# Mutating a minibinder against DinB

The target is the damage-inducible protein DinB from Priestia koreensis.

Target sequence: MTKAEVFAGTWMRHRGVLEEIVSKVKTEDLSFAPWDGALTFKDLVIHTVGSADFFVTAVKDGKTSAPAGGQPEINDAQALQQFVKDMTAKTKATILSLEEAQFEAMVDATVPFGTHIPGSSLLHMMRDHEIHHKGQMFTYGRMVGMETMPSFVQH

Starting binder sequence: DDEDELDSLDPDESTPEFDPDIVRLVVRILRRLRDGGLSDRKRQEIVRRLLRKVEEILRRHNGDKDDDDDVVSEKDKKVLYFVRFLINLFLYN

All structures and binding effects described here are computed rather than measured, so however plausible they look, they remain predictions.

## 1. p.Leu89Asn + p.Phe90Pro

In the binder's fourth helix, Leu89 rests against target His47, Phe55 and His129, and Phe90 against target Pro112. The mutant underperforms the starting design in silico and is dropped. It cannot be placed reliably on the target, so there are no new contacts to read. Proline probably disturbs the helix, and asparagine removes hydrophobic surface, but either could be responsible.

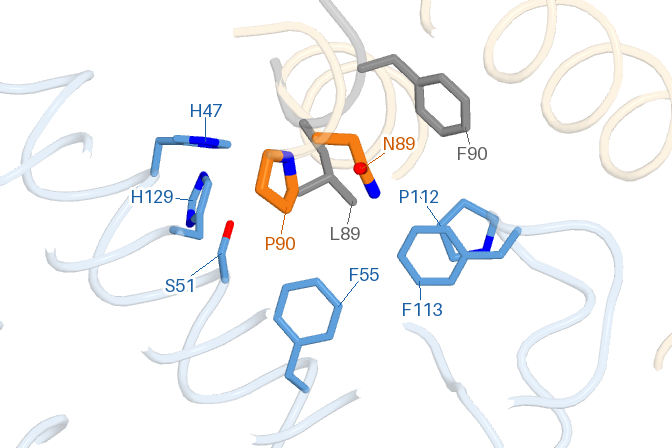
Binder p.Leu89Asn + p.Phe90Pro, with old side chains gray, new ones orange and target residues, including His47, Phe55, Pro112 and His129, blue. Throughout, dashed lines are the polar contacts of just the one model drawn; the discussion ignores those that don't recur across predictions.

## 2. p.Lys78Tyr + p.Phe82Val

Earlier in that helix, Lys78 grazes target Ala68 and Gly70, while Phe82 sits among target Phe54, Ala66, Pro67 and Val111. The predicted effect is negative, so the starting design stays. Tyr78 meets target Ala66 and Gly70 and hydrogen-bonds to the Pro67 backbone, but Val82 only just reaches Ala66 and Pro67. Valine may be too small for this site, a loss that added contacts elsewhere do not seem to offset.

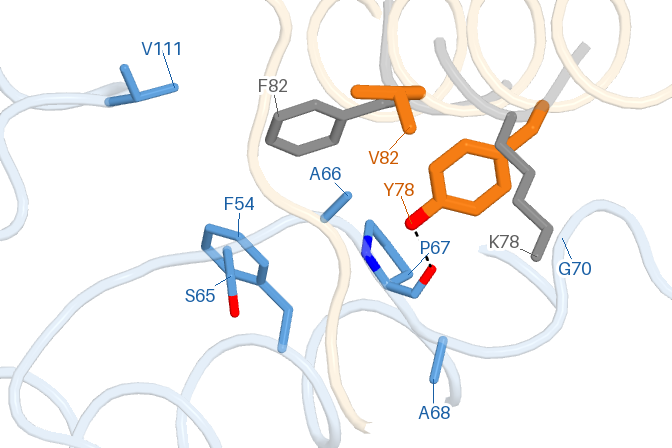
Binder p.Lys78Tyr + p.Phe82Val near target Phe54, Ala66, Pro67, Gly70 and Val111.

## 3. p.Tyr92Arg + p.Asn93Ser

At the binder's tail, Tyr92 touches target Leu39, and Asn93 makes backbone hydrogen bonds to target His132 and His133. The prediction is essentially unchanged, and neither mutation is kept. Arg92 still touches Leu39 and bonds to the backbone of target Gly37, while Ser93 retains the His132 bond. Arginine's long chain plausibly stands in for the ring, and a backbone bond need not depend much on the side chain.

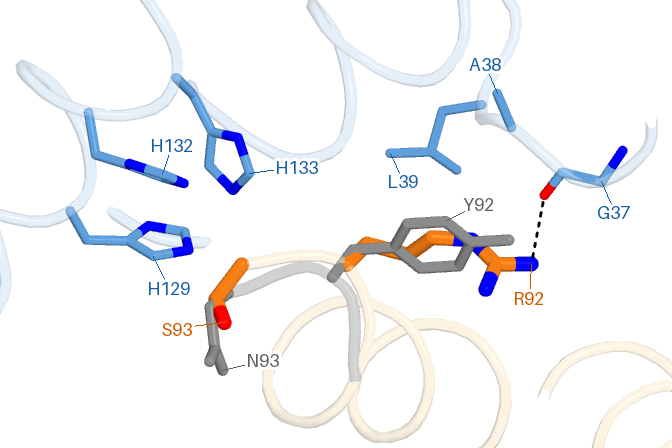
Binder p.Tyr92Arg + p.Asn93Ser near target Gly37, Leu39, His132 and His133.

## 4. p.Glu17Asn + p.Val27Ser

Binder Glu17 lies in a loop with no lasting target contact, and Val27, in the second helix, leans on target Pro112. This mutant comes out ahead in the prediction and becomes the best design so far, so both mutations carry forward.

Ser27 still touches Pro112, and Asn17 stays off the interface. Elsewhere, binder Arg31 gains contact with target Phe113, and binder Tyr92 hydrogen-bonds to the backbone of target Leu39. The smaller serine may let the binder settle differently, though its contribution cannot be separated from the loss of charge at position 17.

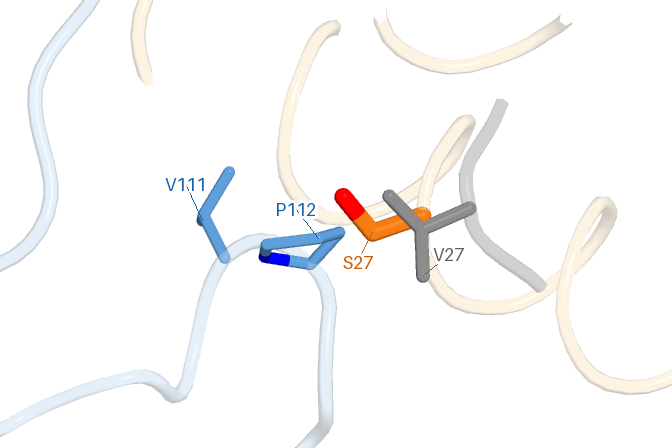
Binder p.Val27Ser beside target Val111 and Pro112.

## 5. p.Arg24His + p.Phe85Tyr

Arg24, in the binder's second helix, skims target Thr110 and Val111, and Phe85, in the fourth, lies against target Ser51 and Phe54. The pair is expected to reduce affinity sharply relative to the best design so far and is discarded. His24 contacts Val111, but Tyr85 keeps only Phe54. Binder Phe90 also loses target Phe113, and binder Tyr92 loses target Trp35 and Ala38. Perhaps the added hydroxyl fits poorly near Ser51 and displaces the end of the helix.

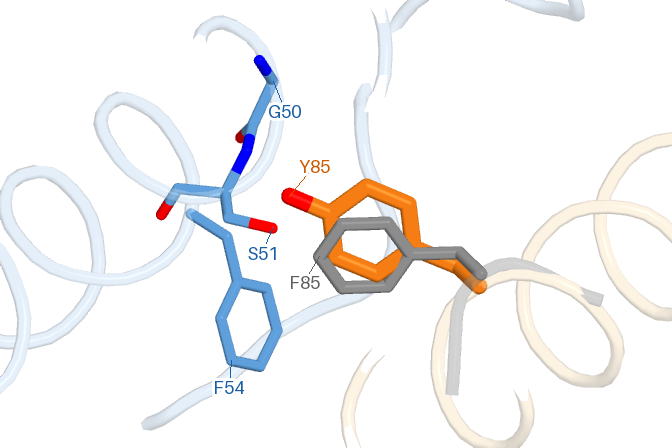
Binder p.Phe85Tyr with target Gly50, Ser51 and Phe54.

## 6. p.Phe85Val + p.Tyr92Phe

Binder Phe85 covers target Ser51 and Phe54. Binder Tyr92 touches target Trp35, Ala38, Leu39 and His133, with hydrogen bonds to the Leu39 backbone and to target Tyr140. The mutant comes out far behind in the prediction and is not kept.

Val85 only brushes target His47 and Ser51, and Phe92 makes no stable contact. The binder shifts, gaining some contacts but losing those of its Arg31 with target Pro112 and Phe113. Removing the ring at 85 and the hydroxyl at 92 may loosen two anchors at once.

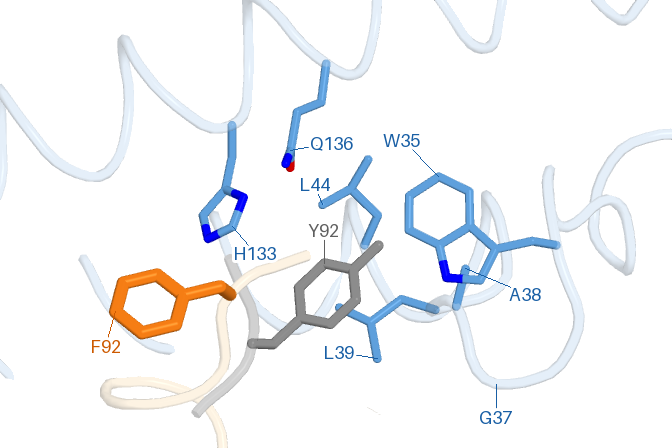
Binder p.Tyr92Phe with target Trp35, Ala38, Leu39 and His133.

## 7. p.Arg31Leu + p.Tyr92Phe

Arg31, in the binder's second helix, hydrogen-bonds to the backbone of target Pro112 and lies against Phe113, while binder Tyr92 bonds to target Leu39 and Tyr140. The predicted effect is negative, and the best design so far stands. Leu31 keeps Phe113, and Phe92 keeps target Trp35, Ala38, Leu39 and His133, but the hydrogen bonds disappear at both positions. Because the packing survives, the lost bonds are the likely cause, though which matters most is unresolved.

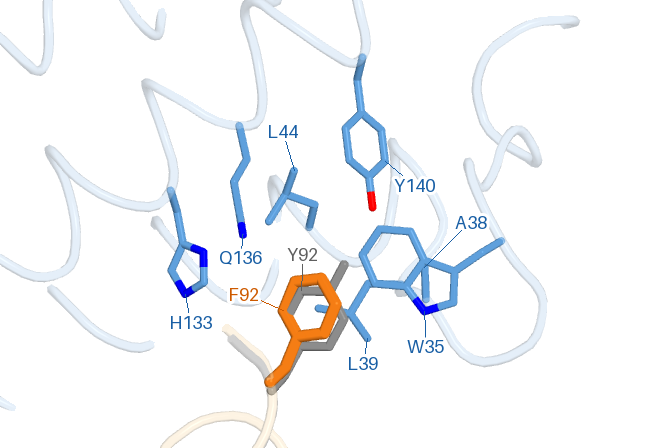
Binder p.Tyr92Phe with target Trp35, Leu39, His133 and Tyr140.

## 8. p.Arg31Asp + p.Leu86Ala

Both binder residues engage target Pro112, Arg31 by bonding to its backbone and Leu86 by nonpolar contact from the fourth helix. In silico, the mutant underperforms badly and is rejected. Ala86 still touches Pro112, but Asp31 leaves the interface, binder Ser27 loses Pro112, and binder Tyr92 loses target Trp35 and Ala38. A charged aspartate cannot donate a hydrogen bond to a backbone carbonyl, and alanine offers little surface, so both probably contribute.

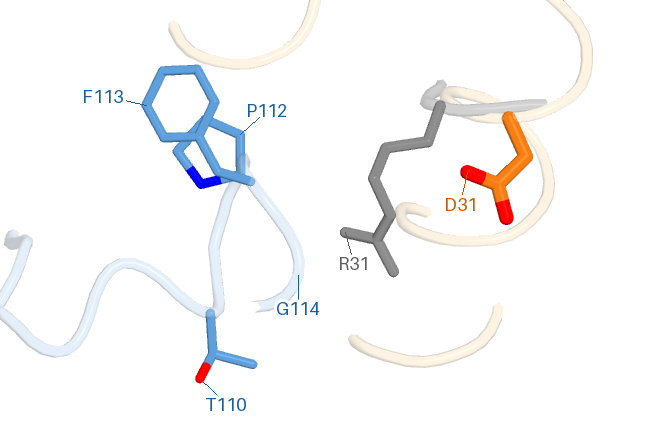
Binder p.Arg31Asp near target Pro112, Phe113 and Gly114.

## 9. p.Val23Pro + p.Leu86Glu

Val23, in the binder's second helix, contacts target Val111, and binder Leu86 contacts target Pro112. The predicted effect is strongly negative, so neither mutation stays. No dependable bound structure emerges. Proline could distort the helix, and glutamate would bring a charge against a nonpolar target loop.

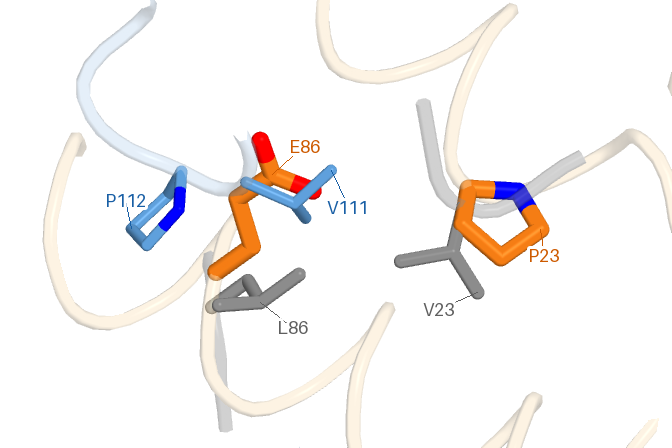
Binder p.Val23Pro + p.Leu86Glu with target Val111 and Pro112.

## 10. p.Asp19Glu + p.Glu55Arg

Neither Asp19, in the binder's second helix, nor Glu55, in its third, has a persistent target contact. Together the mutations are expected to enhance affinity, and this mutant becomes the best design so far. The new side chains also stay clear of the target, while binder Asn88 gains target Leu39 and binder Tyr92 loses target His133. These contacts do not explain the gain; an effect on the binder's fold or overall charge is possible.

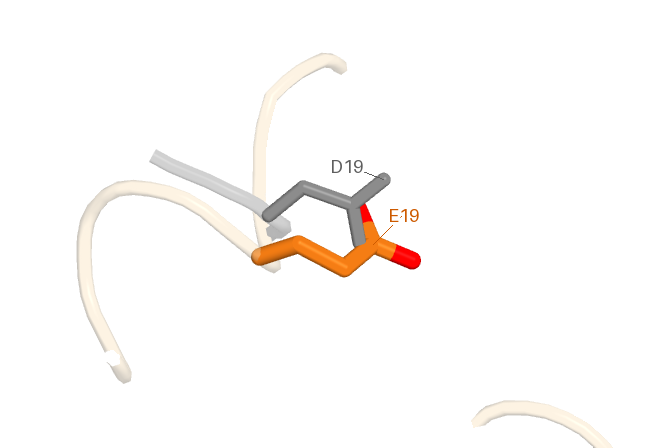
Binder p.Asp19Glu, with no target residue close enough to be drawn.

## 11. p.Lys78Glu + p.Phe82His

Binder Lys78 lightly touches target Ala68 and Gly70, and binder Phe82 contacts target Phe54, Ala66, Pro67 and Val111. The mutant comes out about level in the prediction and is not adopted. Glu78 loses contact, while His82 keeps Ala66 and Pro67. Binder Phe85 and Leu89 pick up target Pro67 and Phe54, respectively. A flat ring may serve at 82 where valine did not, although the accompanying mutations differ.

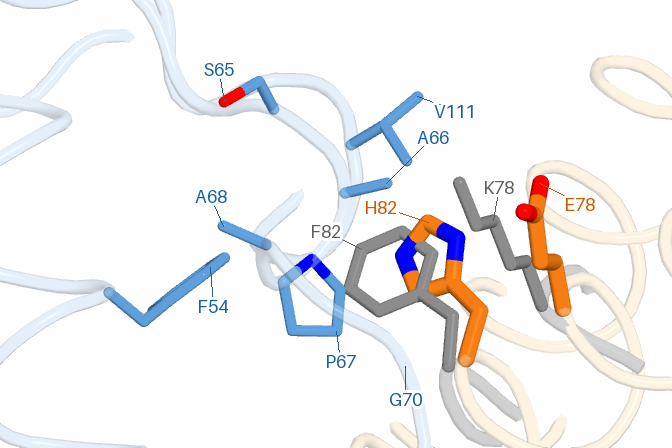
Binder p.Lys78Glu + p.Phe82His near target Phe54, Ala66, Pro67, Ala68 and Gly70.

## 12. p.Asp40Leu + p.Phe90Ile

Asp40, in the binder's third helix, is off the interface, whereas binder Phe90 rests on target Pro112 and Phe113. Predicted affinity hardly moves, and the pair is left out. Ile90 keeps both contacts, and Leu40 grazes target Trp35, which binder Tyr92 no longer touches. Position 90 appears to accept hydrophobic bulk without an aromatic ring.

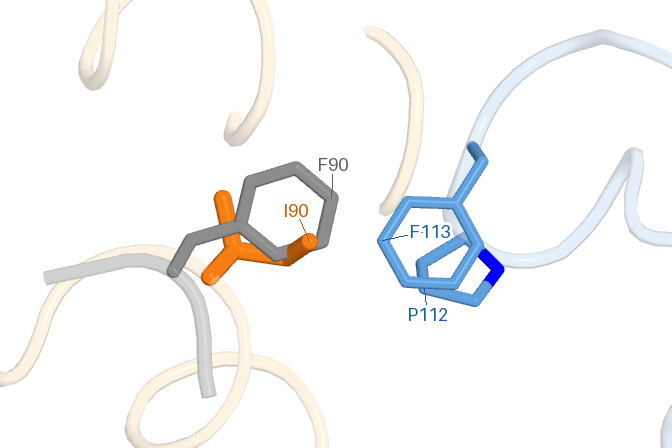
Binder p.Phe90Ile beside target Pro112 and Phe113.

## 13. p.Arg31Lys + p.Leu86Ser

Binder Arg31 bonds to the backbone of target Pro112 and touches Phe113, while binder Leu86 presses against Pro112. The prediction puts this mutant far behind the best design so far, which is retained.

Lys31 finds no regular partner, Ser86 scarcely reaches target Val111 and Pro112, and binder Asn88 loses target Leu39 and His47. Binder Arg34 takes over the bond to Pro112 without rescuing the design. Positive charge alone seems insufficient to hold position 31 on the target, and losing leucine's bulk may matter as much or more.

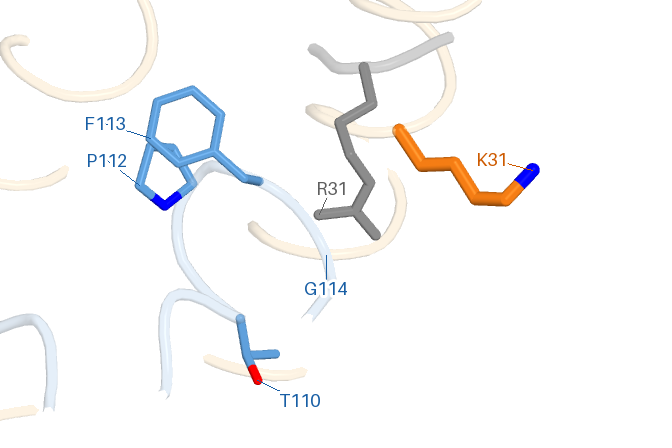
Binder p.Arg31Lys near target Pro112, Phe113 and Gly114.

## 14. p.Arg24Lys + p.Leu50Val

Binder Arg24 makes glancing contact with target Val111, and Leu50, in the binder's third helix, makes no consistent contact. The predicted effect is neutral, so nothing is carried forward. Lys24 skims Val111 in the same way, and Val50 stays off the target, as might be expected of conservative changes outside the main interface.

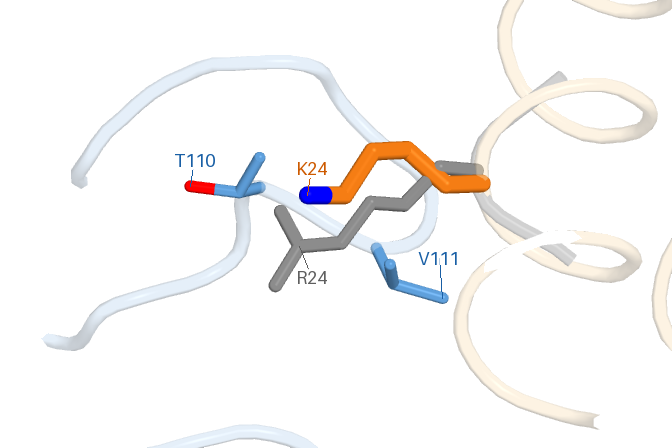
Binder p.Arg24Lys beside target Thr110 and Val111.

## 15. p.Val23Leu + p.Val71Ala

Binder Val23 touches target Val111, while Val71 sits in a binder loop outside the interface. This mutant roughly matches the best design so far in silico and does not replace it. Leu23 keeps Val111, Ala71 stays uninvolved, and binder Phe82 adds target Ser65. There seems to be room for a larger aliphatic side chain at 23, but no evident benefit.

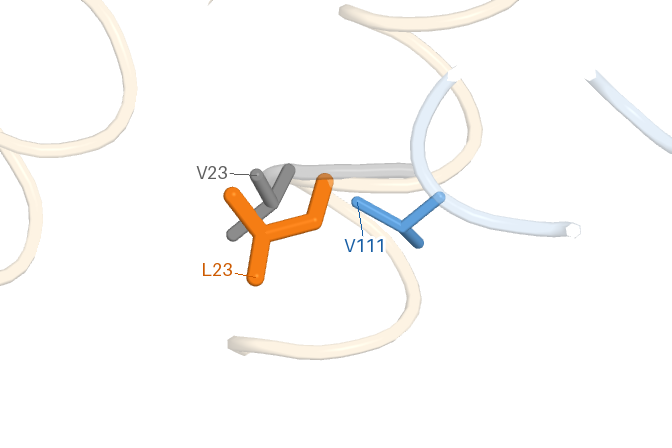
Binder p.Val23Leu beside target Val111.

## 16. p.Arg41Lys + p.Phe90Ile

Arg41, in the binder's third helix, has no sustained target contact, and binder Phe90 lies against target Pro112 and Phe113. Affinity is expected to stay about the same, and the mutations are not kept. Lys41 remains off the interface, and Ile90 again holds both partners. Binder Tyr92 loses target Trp35 and Tyr140, perhaps balanced by new contacts such as binder Gln44 with target Gly37 and binder Phe85 with target Gly50.

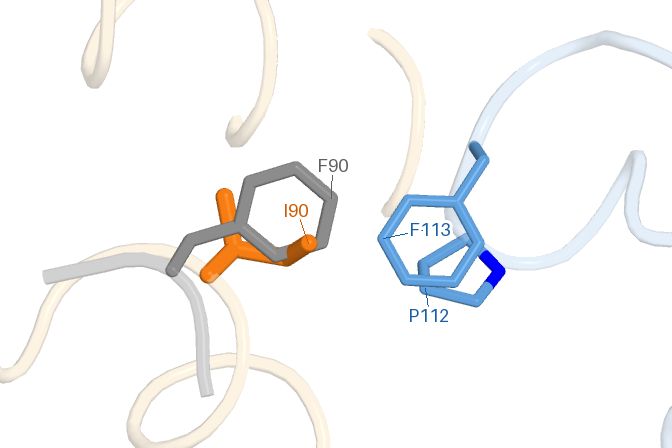
Binder p.Phe90Ile with target Pro112 and Phe113.

## The final design and what the predictions favor

The overall best is mutant 10, which carries p.Glu17Asn + p.Asp19Glu + p.Val27Ser + p.Glu55Arg. It far outperforms the starting design in silico, and its interface is modelled with confidence.

Final binder sequence: DDEDELDSLDPDESTPNFEPDIVRLVSRILRRLRDGGLSDRKRQEIVRRLLRKVREILRRHNGDKDDDDDVVSEKDKKVLYFVRFLINLFLYN

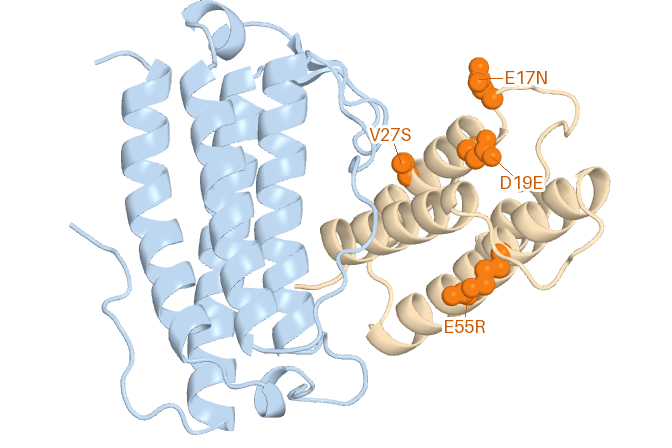
The final complex, with the target pale blue, the binder pale orange and side chains that differ from the start as orange spheres.

The predictions favor a largely hydrophobic fourth helix on the binder. Phe82 and Phe85 meet target Phe54, Leu89 meets target Phe55 and His129, and Leu86 and Phe90 meet target Pro112. Phenylalanine looks preferable at 85 and leucine at 86, whereas histidine appears tolerated at 82 and isoleucine at 90. Binder Tyr81 and Asn88 also make contacts but were never mutated.

The binder's second helix holds the target's Val111 to Phe113 loop, where the favored combination is valine or leucine at 23, a small serine at 27 and a hydrogen-bonding arginine at 31. At the tail, position 92 seems to suit a side chain that both lies against target Leu39 and donates a hydrogen bond, as tyrosine does and as arginine did in the starting background. Positions off the interface also deserve attention, since three of the four retained mutations lie there.

Because the mutations came in pairs, these preferences for single positions are inferences. With that caution, the predictions argue against proline in the contacting helices, small or polar residues at 86, valine at 82, valine or tyrosine at 85, and giving up the hydrogen bonds at 31 and 92.